The target is Arabidopsis thaliana vacuolar protein sorting-associated protein 28 homolog 1 (VPS28-1), whose residues carry no prefix: MEVKLWNDKREREMYENFAELYAIIKATEKLEKAYIRDLISPSEYETECQKLIVHFKTLSASLKDMVPNIERFAETYKMDCSAAVYRLVTSGVPATVEHRAAASASTSSSASVVAECVQNFITSMDSLKLNMVAVDQVYPLLSDLSASLNKLSILPPDFEGKIKMKEWLLRLSKMGASDELTEQQARQLHFDLESSYNSFMAALPNAGN

The starting binder is an antibody Fv, with its heavy (H:) and light (L:) chains each numbered sequentially: VH: QVQLVQSGAEVKKPGASVKVSCKASGYTFRRYGINWVRQAPGQGLEWMGWISALEGWTDYAQKVQGRVTMTADTSTSTAYMDLRSLRSDDTAVYYCARDRKFTPWYGMDVWGQGTTVTVSS VL: DIVMTQTPLSLSVTPGQPASISCKSSQSLLHSDGKTYLYWYLQKPGQPPQLLIYEVSNRFSGVPDRFSGSGSGTDFTLKISRVEAEDVGIYYCMQSIKLPLTFGQGTKVEIK

The predicted pose of the binder on its target:
């Protein structure tokens, strides 16, 4: 009996990635339908939808060469997941966020930037909850968040989130890439992200209704 | 080099079955879909179906639905097409063809040499 | 099923002269992803088909630049700017916007 461990590992990873892509699309379709039918609260929907969107982005990037178009992938497997395809591919944000961004924006580019900011906040906080605490995992997340906040003109230049994330990026830049945040540092970063996210949401028009 | 090599010509009676093999080499077999296309003597091309080389998902042309089974063996990098209940109008050259991508939408960039199947009484 | 209609069905060309083949589909081949799923193949005598053009106008690897594809929606054209002896064979258009994949009837190109 002859076994090629290299081929088996790569084959297993490819199969797992395709199976997971299928599962994410199906789960997103079920979540969208549950939200439309009032079977899940808006806050629960938003949290779960963001998790799916983040995971989808990572997975679709790794499969881009083999699956260049997700809609055509869904057609191939007869998935009947038009709401999921819209959410994951076209919108890129939960329906709740899409609606609030539209209500707050005078232009479509402003709505897009608000959605990007929310996405980056949620991704950063969820990654810390999943114990992703290595500098090379955290730095890109905070860099993306900081960049998106700087694009949004309705935020003052001294907005708490801009200041805090810049300070964290400086701190991380002095560490080695494989160094890990201590438990105390991770808790503080999580707190700073939550505080900045709450301030950000409060700065949006009609966010408190 | 990328190639698809098919099994040899077959002569069959009406009502019999034929199984054509298509062995892939020079590329990662499971990354690309496999189409089956046939061409009756003096006629054009007719798509018969498609198979995912990874998990075995298939889609068949309605004309052959119920009579065809397509399979793929990733351990040997070989696709198979089994056509049952043969009729004289199944006489054709049968091609396997690799899709440019995992799914059947992107064109067939590598073709086998063809397998002639003759069905006669 | 989407019907693909080629014209002419046969074409006799003097070497060095241009050739033009039309392909019409019974439905639009434009997908919501912005791509148009139309392909051209050449089947030389005694050979399997080979891919010439993918997605309307993109030449496949190794295809000479005398081959060009154009069109949109339901109307498509393959042009050969200067026909050579090696271009003899049957040309097929194919759609992949929907299953089943369907081909045109073929256009036989031969040298006068």
């Amino acid at each position: 009996m002859e076994v090629k461990l290299w081929n088996d590992k790569r084959e297993r990873e490819m199969y797992e990635n395709f199976a997971e892509l299928y599962a994410i699309i199906k789960a997103t379709e079920k979540l969208e339908k549950a939200y439309i039918r009032d079977l899940i609260s808006p806050s629960e929907y938003e949290t779960e939808c963001q998790k799916l969107i983040v995971h989808f982005k990572t997975l679709s990037a790794s499969l881009k060469d083999m699956v260049p178009n997700i809609e055509r992938f869904a057609e191939t497997y007869k998935m009947d997941c038009s709401a999921a395809v819209y959410r994951l591919v076209t919108s890129g944000v939960p329906a709740t966020v899409e609606h609030r961004a539209a209500a707050s924006a005078s232009t479509s580019s402003s709505a897009s930037v608000v959605a990007e900011c929310v996405q980056n906040f949620i991704t950063s906080m969820d990654s810390l909850k999943l114990n992703m605490v290595a500098v090379d995992q955290v730095y890109p997340l905070l860099s993306d968040l900081s960049a998106s906040l700087n694009k949004l003109s309705i935020l003052p230049p001294d907005f708490e989130g801009k200041i805090k994330m810049k300070e964290w990026l400086l701190r991380l830049s002095k560490m080695g890439a494989s160094d890990e945040l201590t438990e105390q540092q991770a808790r503080q970063l999580h707190f700073d992200l939550e505080s900045s996210y709450n301030s950000f949401m409060a700065a949006l028009p009609n966010a408190g209704n | 080099q990328v190639q698809l090599v098919q099994s040899g010509a077959e002569v069959k009676k009406p009502g019999a079955s034929v199984k054509v093999s298509c062995k892939a080499s020079g590329y990662t077999f499971r990354r690309y879909g496999i189409n089956w296309v046939r061409q009756a003597p003096g006629q054009g091309l007719e798509w018969m179906g498609w198979i995912s080389a990874l998990e075995g998902w298939t889609d068949y042309a309605q004309k052959v639905q119920g009579r065809v089974t397509m399979t793929a063996d990733t351990s040997t990098s070989t696709a198979y097409m089994d056509l049952r209940s043969l009729r004289s109008d199944d006489t054709a050259v049968y091609y396997c063809a690799r899709d440019r991508k995992f799914t059947p939408w992107y064109g067939m960039d590598v073709w086998g040499q063809g397998t002639t199947v003759t069905v006669s009484s | 099923d989407i019907v693909m209609t080629q014209t002419p069905l046969s074409l006799s060309v003097t070497p060095g002269q241009p050739a033009s083949i039309s392909c019409k589909s019974s439905q639009s081949l434009l997908h919501s992803d912005g791509k148009t799923y139309l392909y051209w193949y050449l089947q030389k005598p005694g050979q399997p088909p080979q891919l010439l053009i993918y997605e309307v106008s993109n030449r496949f690897s190794g295809v000479p630049d005398r081959f060009s594809g154009s069109g949109s929606g339901t109307d498509f054209t393959l042009k050969i700017s200067r026909v050579e002896a090696e271009d003899v064979g049957i040309y097929y258009c194919m759609q992949s916007i929907k299953l089943p994949l369907t081909f045109g009837q073929g256009t036989k190109v031969e040298i006068k």

Every structure and binding outcome here comes from prediction, and none has been measured.

In CDR-H3, H:K101 hydrogen-bonds to the backbone of D65 and rests against P68. Does H:K101N hurt binding?

No, it is predicted to help, and this variant becomes the incumbent. The asparagine lies against M66 and hydrogen-bonds to its backbone. A short, neutral amide may suit this stretch of backbone better than a long, flexible lysine.

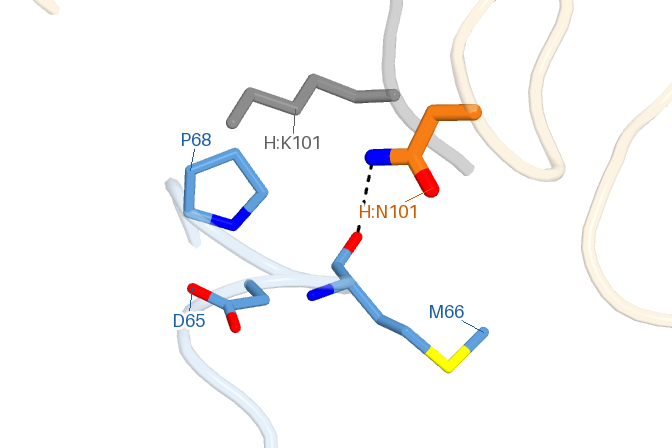
H:K101N beside D65, M66 and P68, with the old side chain gray, the new one orange and target residues blue. Here and below, any dashes link polar atoms that lie close in one sampled model; the text counts only contacts that most of the models share.

L:D33, in CDR-L1, sits against N69. True or false: L:D33Y would cost the antibody some of its binding.

True, the predicted loss is large, and the aspartate stays. The antibody can no longer be placed reliably on the target, so there are no new contacts to trust. Tyrosine may be too bulky here, or the negative charge may matter.

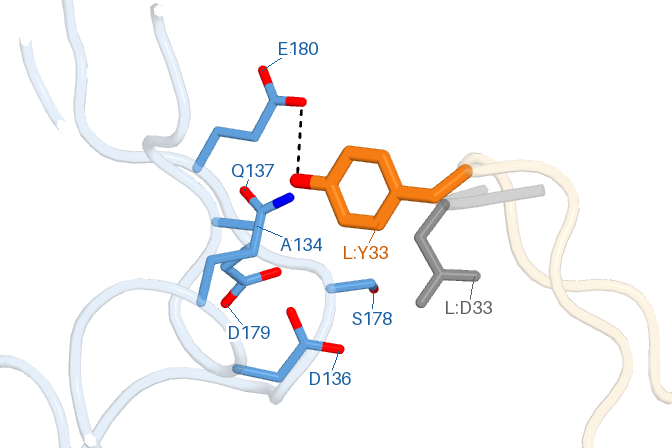
L:D33Y, with the old binder overlaid on the new pose, near A134, D136, Q137 and D179.

H:W105, in CDR-H3, touches R72, E75 and T76 and hydrogen-bonds to T76. If H:W105L were the only difference from the incumbent, would binding remain the same?

No, it is expected to fall sharply, and the change is dropped. No dependable pose emerges. Leucine has neither a flat ring to lay against R72 nor a hydrogen-bond donor for T76, which suggests that hydrophobicity alone is not enough.

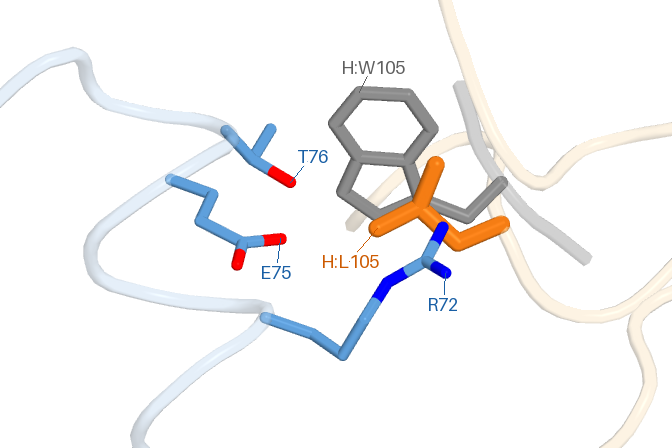
H:W105L with R72, E75 and T76.

In CDR-H2, H:W57 leans on Y77 and hydrogen-bonds to the backbone of T76. What is the net effect on binding of H:W57I?

A predicted net loss, so the incumbent stands. Isoleucine still touches Y77 but loses the backbone bond. Although H:T58 gains a backbone hydrogen bond to K78, the bond from H:E55 to Y77 and the salt bridge from H:D59 to K78 disappear. A small, branched side chain may support these neighbors less well than a ring.

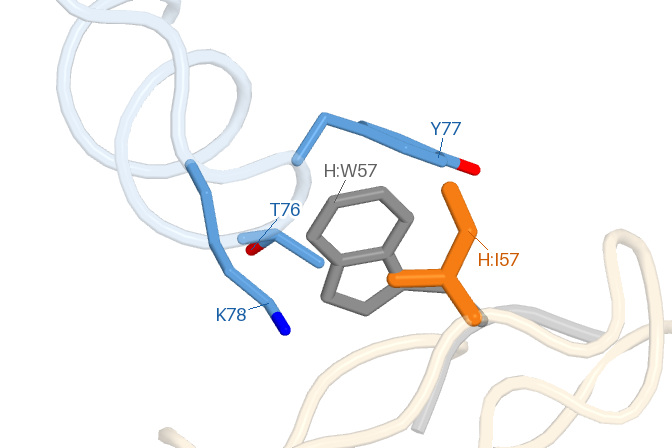
H:W57I with T76, Y77 and K78.

H:W57F replaces the same tryptophan, with its Y77 contact and T76 backbone bond. Could this weaken the interaction?

Unlikely; modelled binding stays similar, and the incumbent is kept. Phenylalanine lies against Y77 and K78 without the hydrogen bond. That bond therefore seems dispensable as long as an aromatic ring remains.

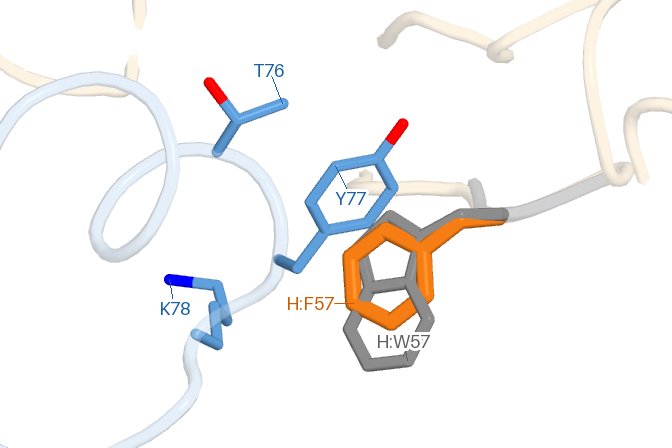
H:W57F with T76, Y77 and K78.

H:W57Y puts a phenol where the tryptophan meets T76 and Y77. Does it hurt binding?

No, computed binding improves, and the change is carried forward. Tyrosine keeps the Y77 contact, while elsewhere H:R31 gains a hydrogen bond to the D65 backbone and leaves M14. An aromatic ring again appears to suit the site, but its contacts do not explain why tyrosine outdoes phenylalanine.

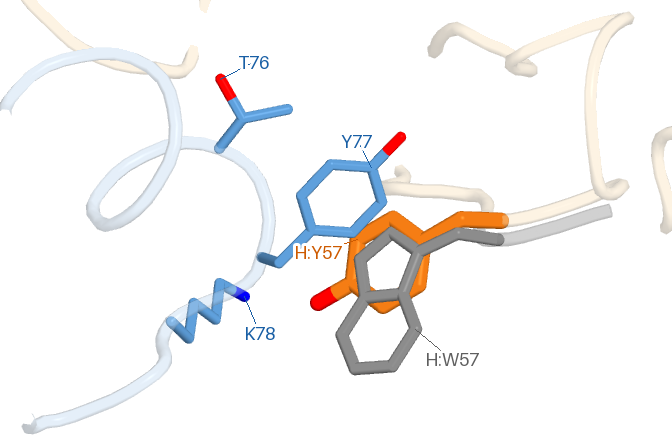
H:W57Y with T76, Y77 and K78.

H:R31, in CDR-H1, now bonds to the D65 backbone and lies along M66. True or false: H:R31V would cost some binding.

True, binding is predicted to weaken, and arginine stays. Valine touches M14 instead, and the hydrogen bonds from H:E55 to Y77 and from H:N101 to M66 are lost too. The position probably benefits from a side chain long and polar enough to reach D65.

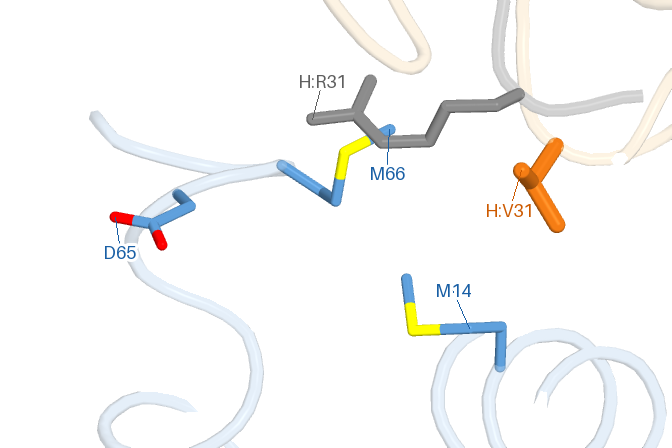
H:R31V with M14, D65 and M66.

H:T103 in CDR-H3 only grazes T76, while L:Y37 in CDR-L1 presses against R72. If H:T103H + L:Y37T were the only differences from the incumbent, would binding remain the same?

No, it is predicted to drop steeply, and neither change is kept. The resulting pose is too uncertain to interpret. Removing a ring from beside R72 could be costly, as could burying a polar histidine, but this variant cannot separate the two.

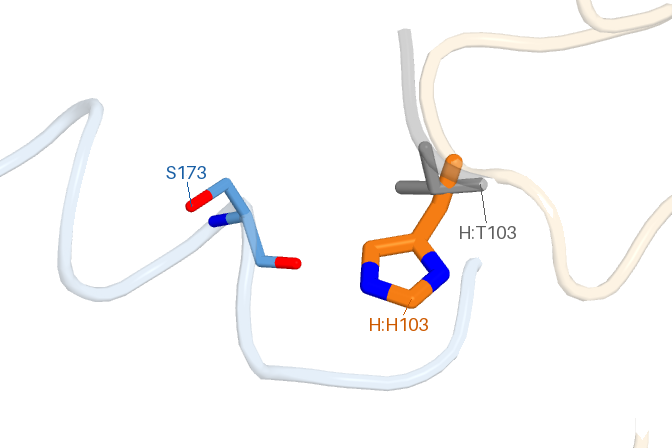
H:T103H near S173, with the old binder overlaid on the new pose.

H:T103F + L:Y37W alters the same pair, the threonine at the edge of T76 and the tyrosine against R72. What is the net effect on binding?

Essentially none is predicted, so the incumbent remains. H:F103 reaches F18, F73, T76 and Y77, and L:W37 stays against R72. However, H:L54 shifts away from F18 and H:N101 loses its bond to M66. Such rearrangements may offset the added packing, or one change may cancel the other.

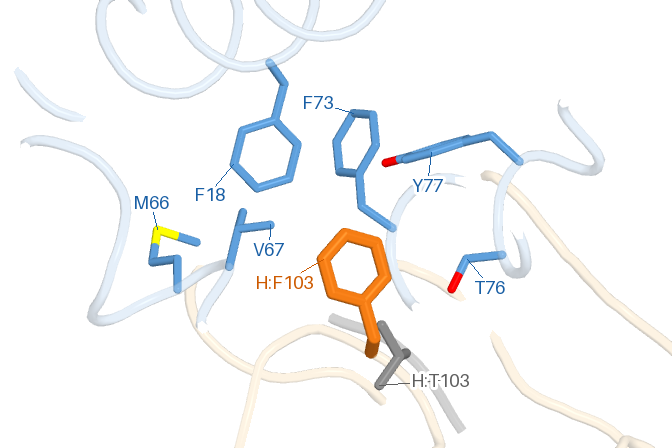
H:T103F among F18, M66, V67, F73, T76 and Y77.

In CDR-L1, L:H31 touches R72 and E75 and hydrogen-bonds to E75. Could L:H31Q weaken the interaction?

Yes, the predicted weakening is severe, and histidine is retained. Glutamine hydrogen-bonds to R72 but gives up E75. Across the interface, H:R31 leaves D65 and M66 and ends up near the like-charged R10. The histidine ring may help set the orientation of the whole antibody.

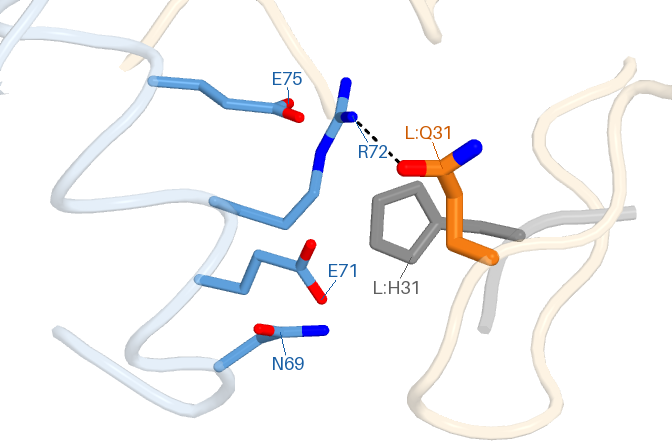
L:H31Q with N69, E71, R72 and E75.

H:T103 still only brushes T76, and H:W105 lies against R72 and T76, hydrogen-bonding to the latter. Does H:T103L + H:W105Y hurt binding?

No, the pair is predicted to help, and both changes join the incumbent. Leucine nestles against R72, F73 and T76, while tyrosine preserves the R72 contact and the T76 hydrogen bond. L:D33 also gains a bond to N69, though H:N101 loses its bond to M66. Plausibly leucine fills spare hydrophobic space while tyrosine does the tryptophan's job, but neither can be credited alone.

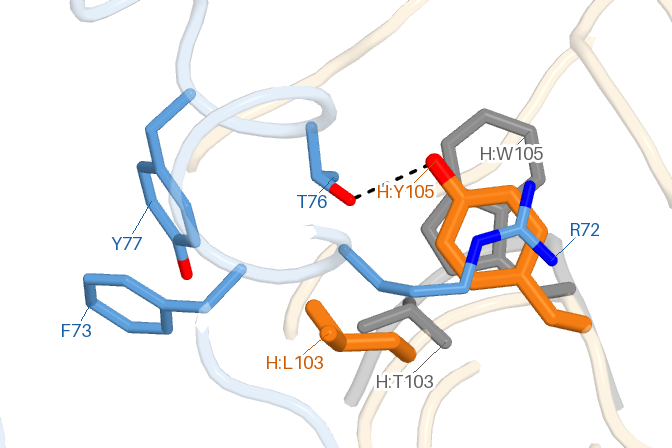
H:T103L + H:W105Y with R72, F73, T76 and Y77.

In CDR-H2, H:S52 makes only glancing contact with Y77, and H:Y57 rests against it. True or false: H:S52F + H:Y57H would cost some binding.

True, computed binding is much weaker, and the pair is discarded. H:F52 reaches F18, and H:H57 touches Y77 and bonds to the T76 backbone. Meanwhile H:L54 loses F18, H:E55 loses Y15 and H:R31 loses its bond to D65. The phenylalanine may crowd its own loop, though the more polar histidine could also be responsible.

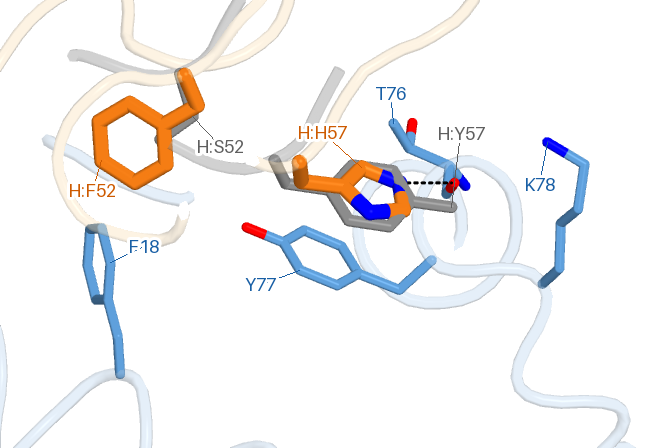
H:S52F + H:Y57H with F18, T76, Y77 and K78.

H:W50 in CDR-H2 sits against T76, and L:D33 hydrogen-bonds to N69. If H:W50K + L:D33Y were the only differences from the incumbent, would binding remain the same?

No, a large decrease is expected, and the incumbent holds. No reliable binding mode is found. L:D33Y is already damaging by itself in an earlier variant and could account for this, so the cost of a lysine beside T76 remains unknown.

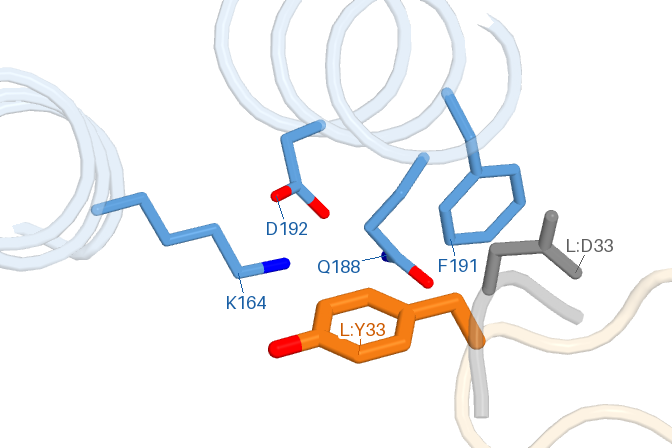
L:D33Y, with the old binder overlaid on the new pose, near K164, Q188, F191 and D192.

H:Y105 lies against R72 and hydrogen-bonds to T76. What is the net effect on binding of H:Y105D?

A large predicted loss, so tyrosine stays. Aspartate touches R72 and forms a salt bridge with it, but the T76 bond is gone. CDR-H1 also rearranges, with H:R30 losing its salt bridge to E11. Charge pairing seems a poor substitute here for a ring that can also donate a hydrogen bond.

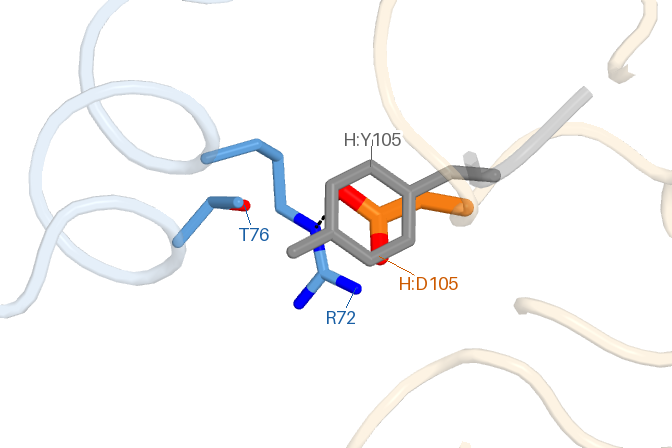
H:Y105D with R72 and T76.

The best design overall carries H:W57Y + H:K101N + H:T103L + H:W105Y. Its interface is modelled with confidence, and it is predicted to bind far better than the start.

Its sequence is: VH: QVQLVQSGAEVKKPGASVKVSCKASGYTFRRYGINWVRQAPGQGLEWMGWISALEGYTDYAQKVQGRVTMTADTSTSTAYMDLRSLRSDDTAVYYCARDRNFLPYYGMDVWGQGTTVTVSS VL: DIVMTQTPLSLSVTPGQPASISCKSSQSLLHSDGKTYLYWYLQKPGQPPQLLIYEVSNRFSGVPDRFSGSGSGTDFTLKISRVEAEDVGIYYCMQSIKLPLTFGQGTKVEIK

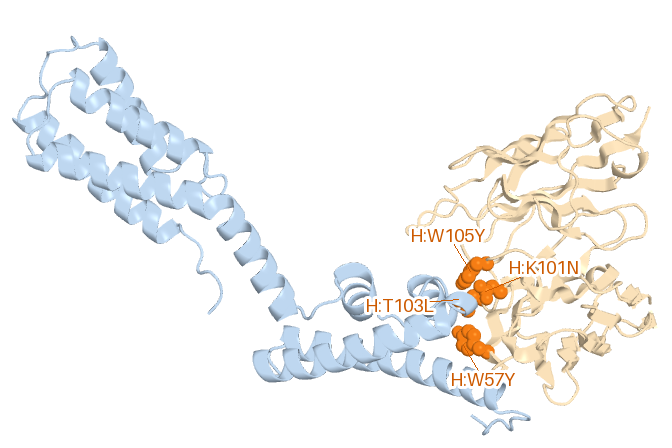
The whole final complex, with the target pale blue, the binder pale orange and side chains that differ from the start as orange spheres.

The predictions favor a binder that covers the target's helical stretch from R72 to Y77 with aromatic and hydrophobic side chains. They prefer a hydrogen-bonding ring at H:105 for R72 and T76, best of all tyrosine paired with leucine at H:103, and an aromatic at H:57, preferably tyrosine, against Y77. H:W50, H:L54, H:F102 and L:Y37 complete the packing, which extends to Y15, F18 and M66, though none is tested alone.

Around this core, the predictions favor particular polar residues: asparagine at H:101 and arginine at H:31 for the backbone near D65, histidine at L:31 beside R72, and aspartate at L:33 for N69. They argue against aliphatic replacements at H:31, H:57 or H:105, a bulky ring at L:33, and giving up the ring at H:105 or L:31 for a new salt bridge or hydrogen bond to R72.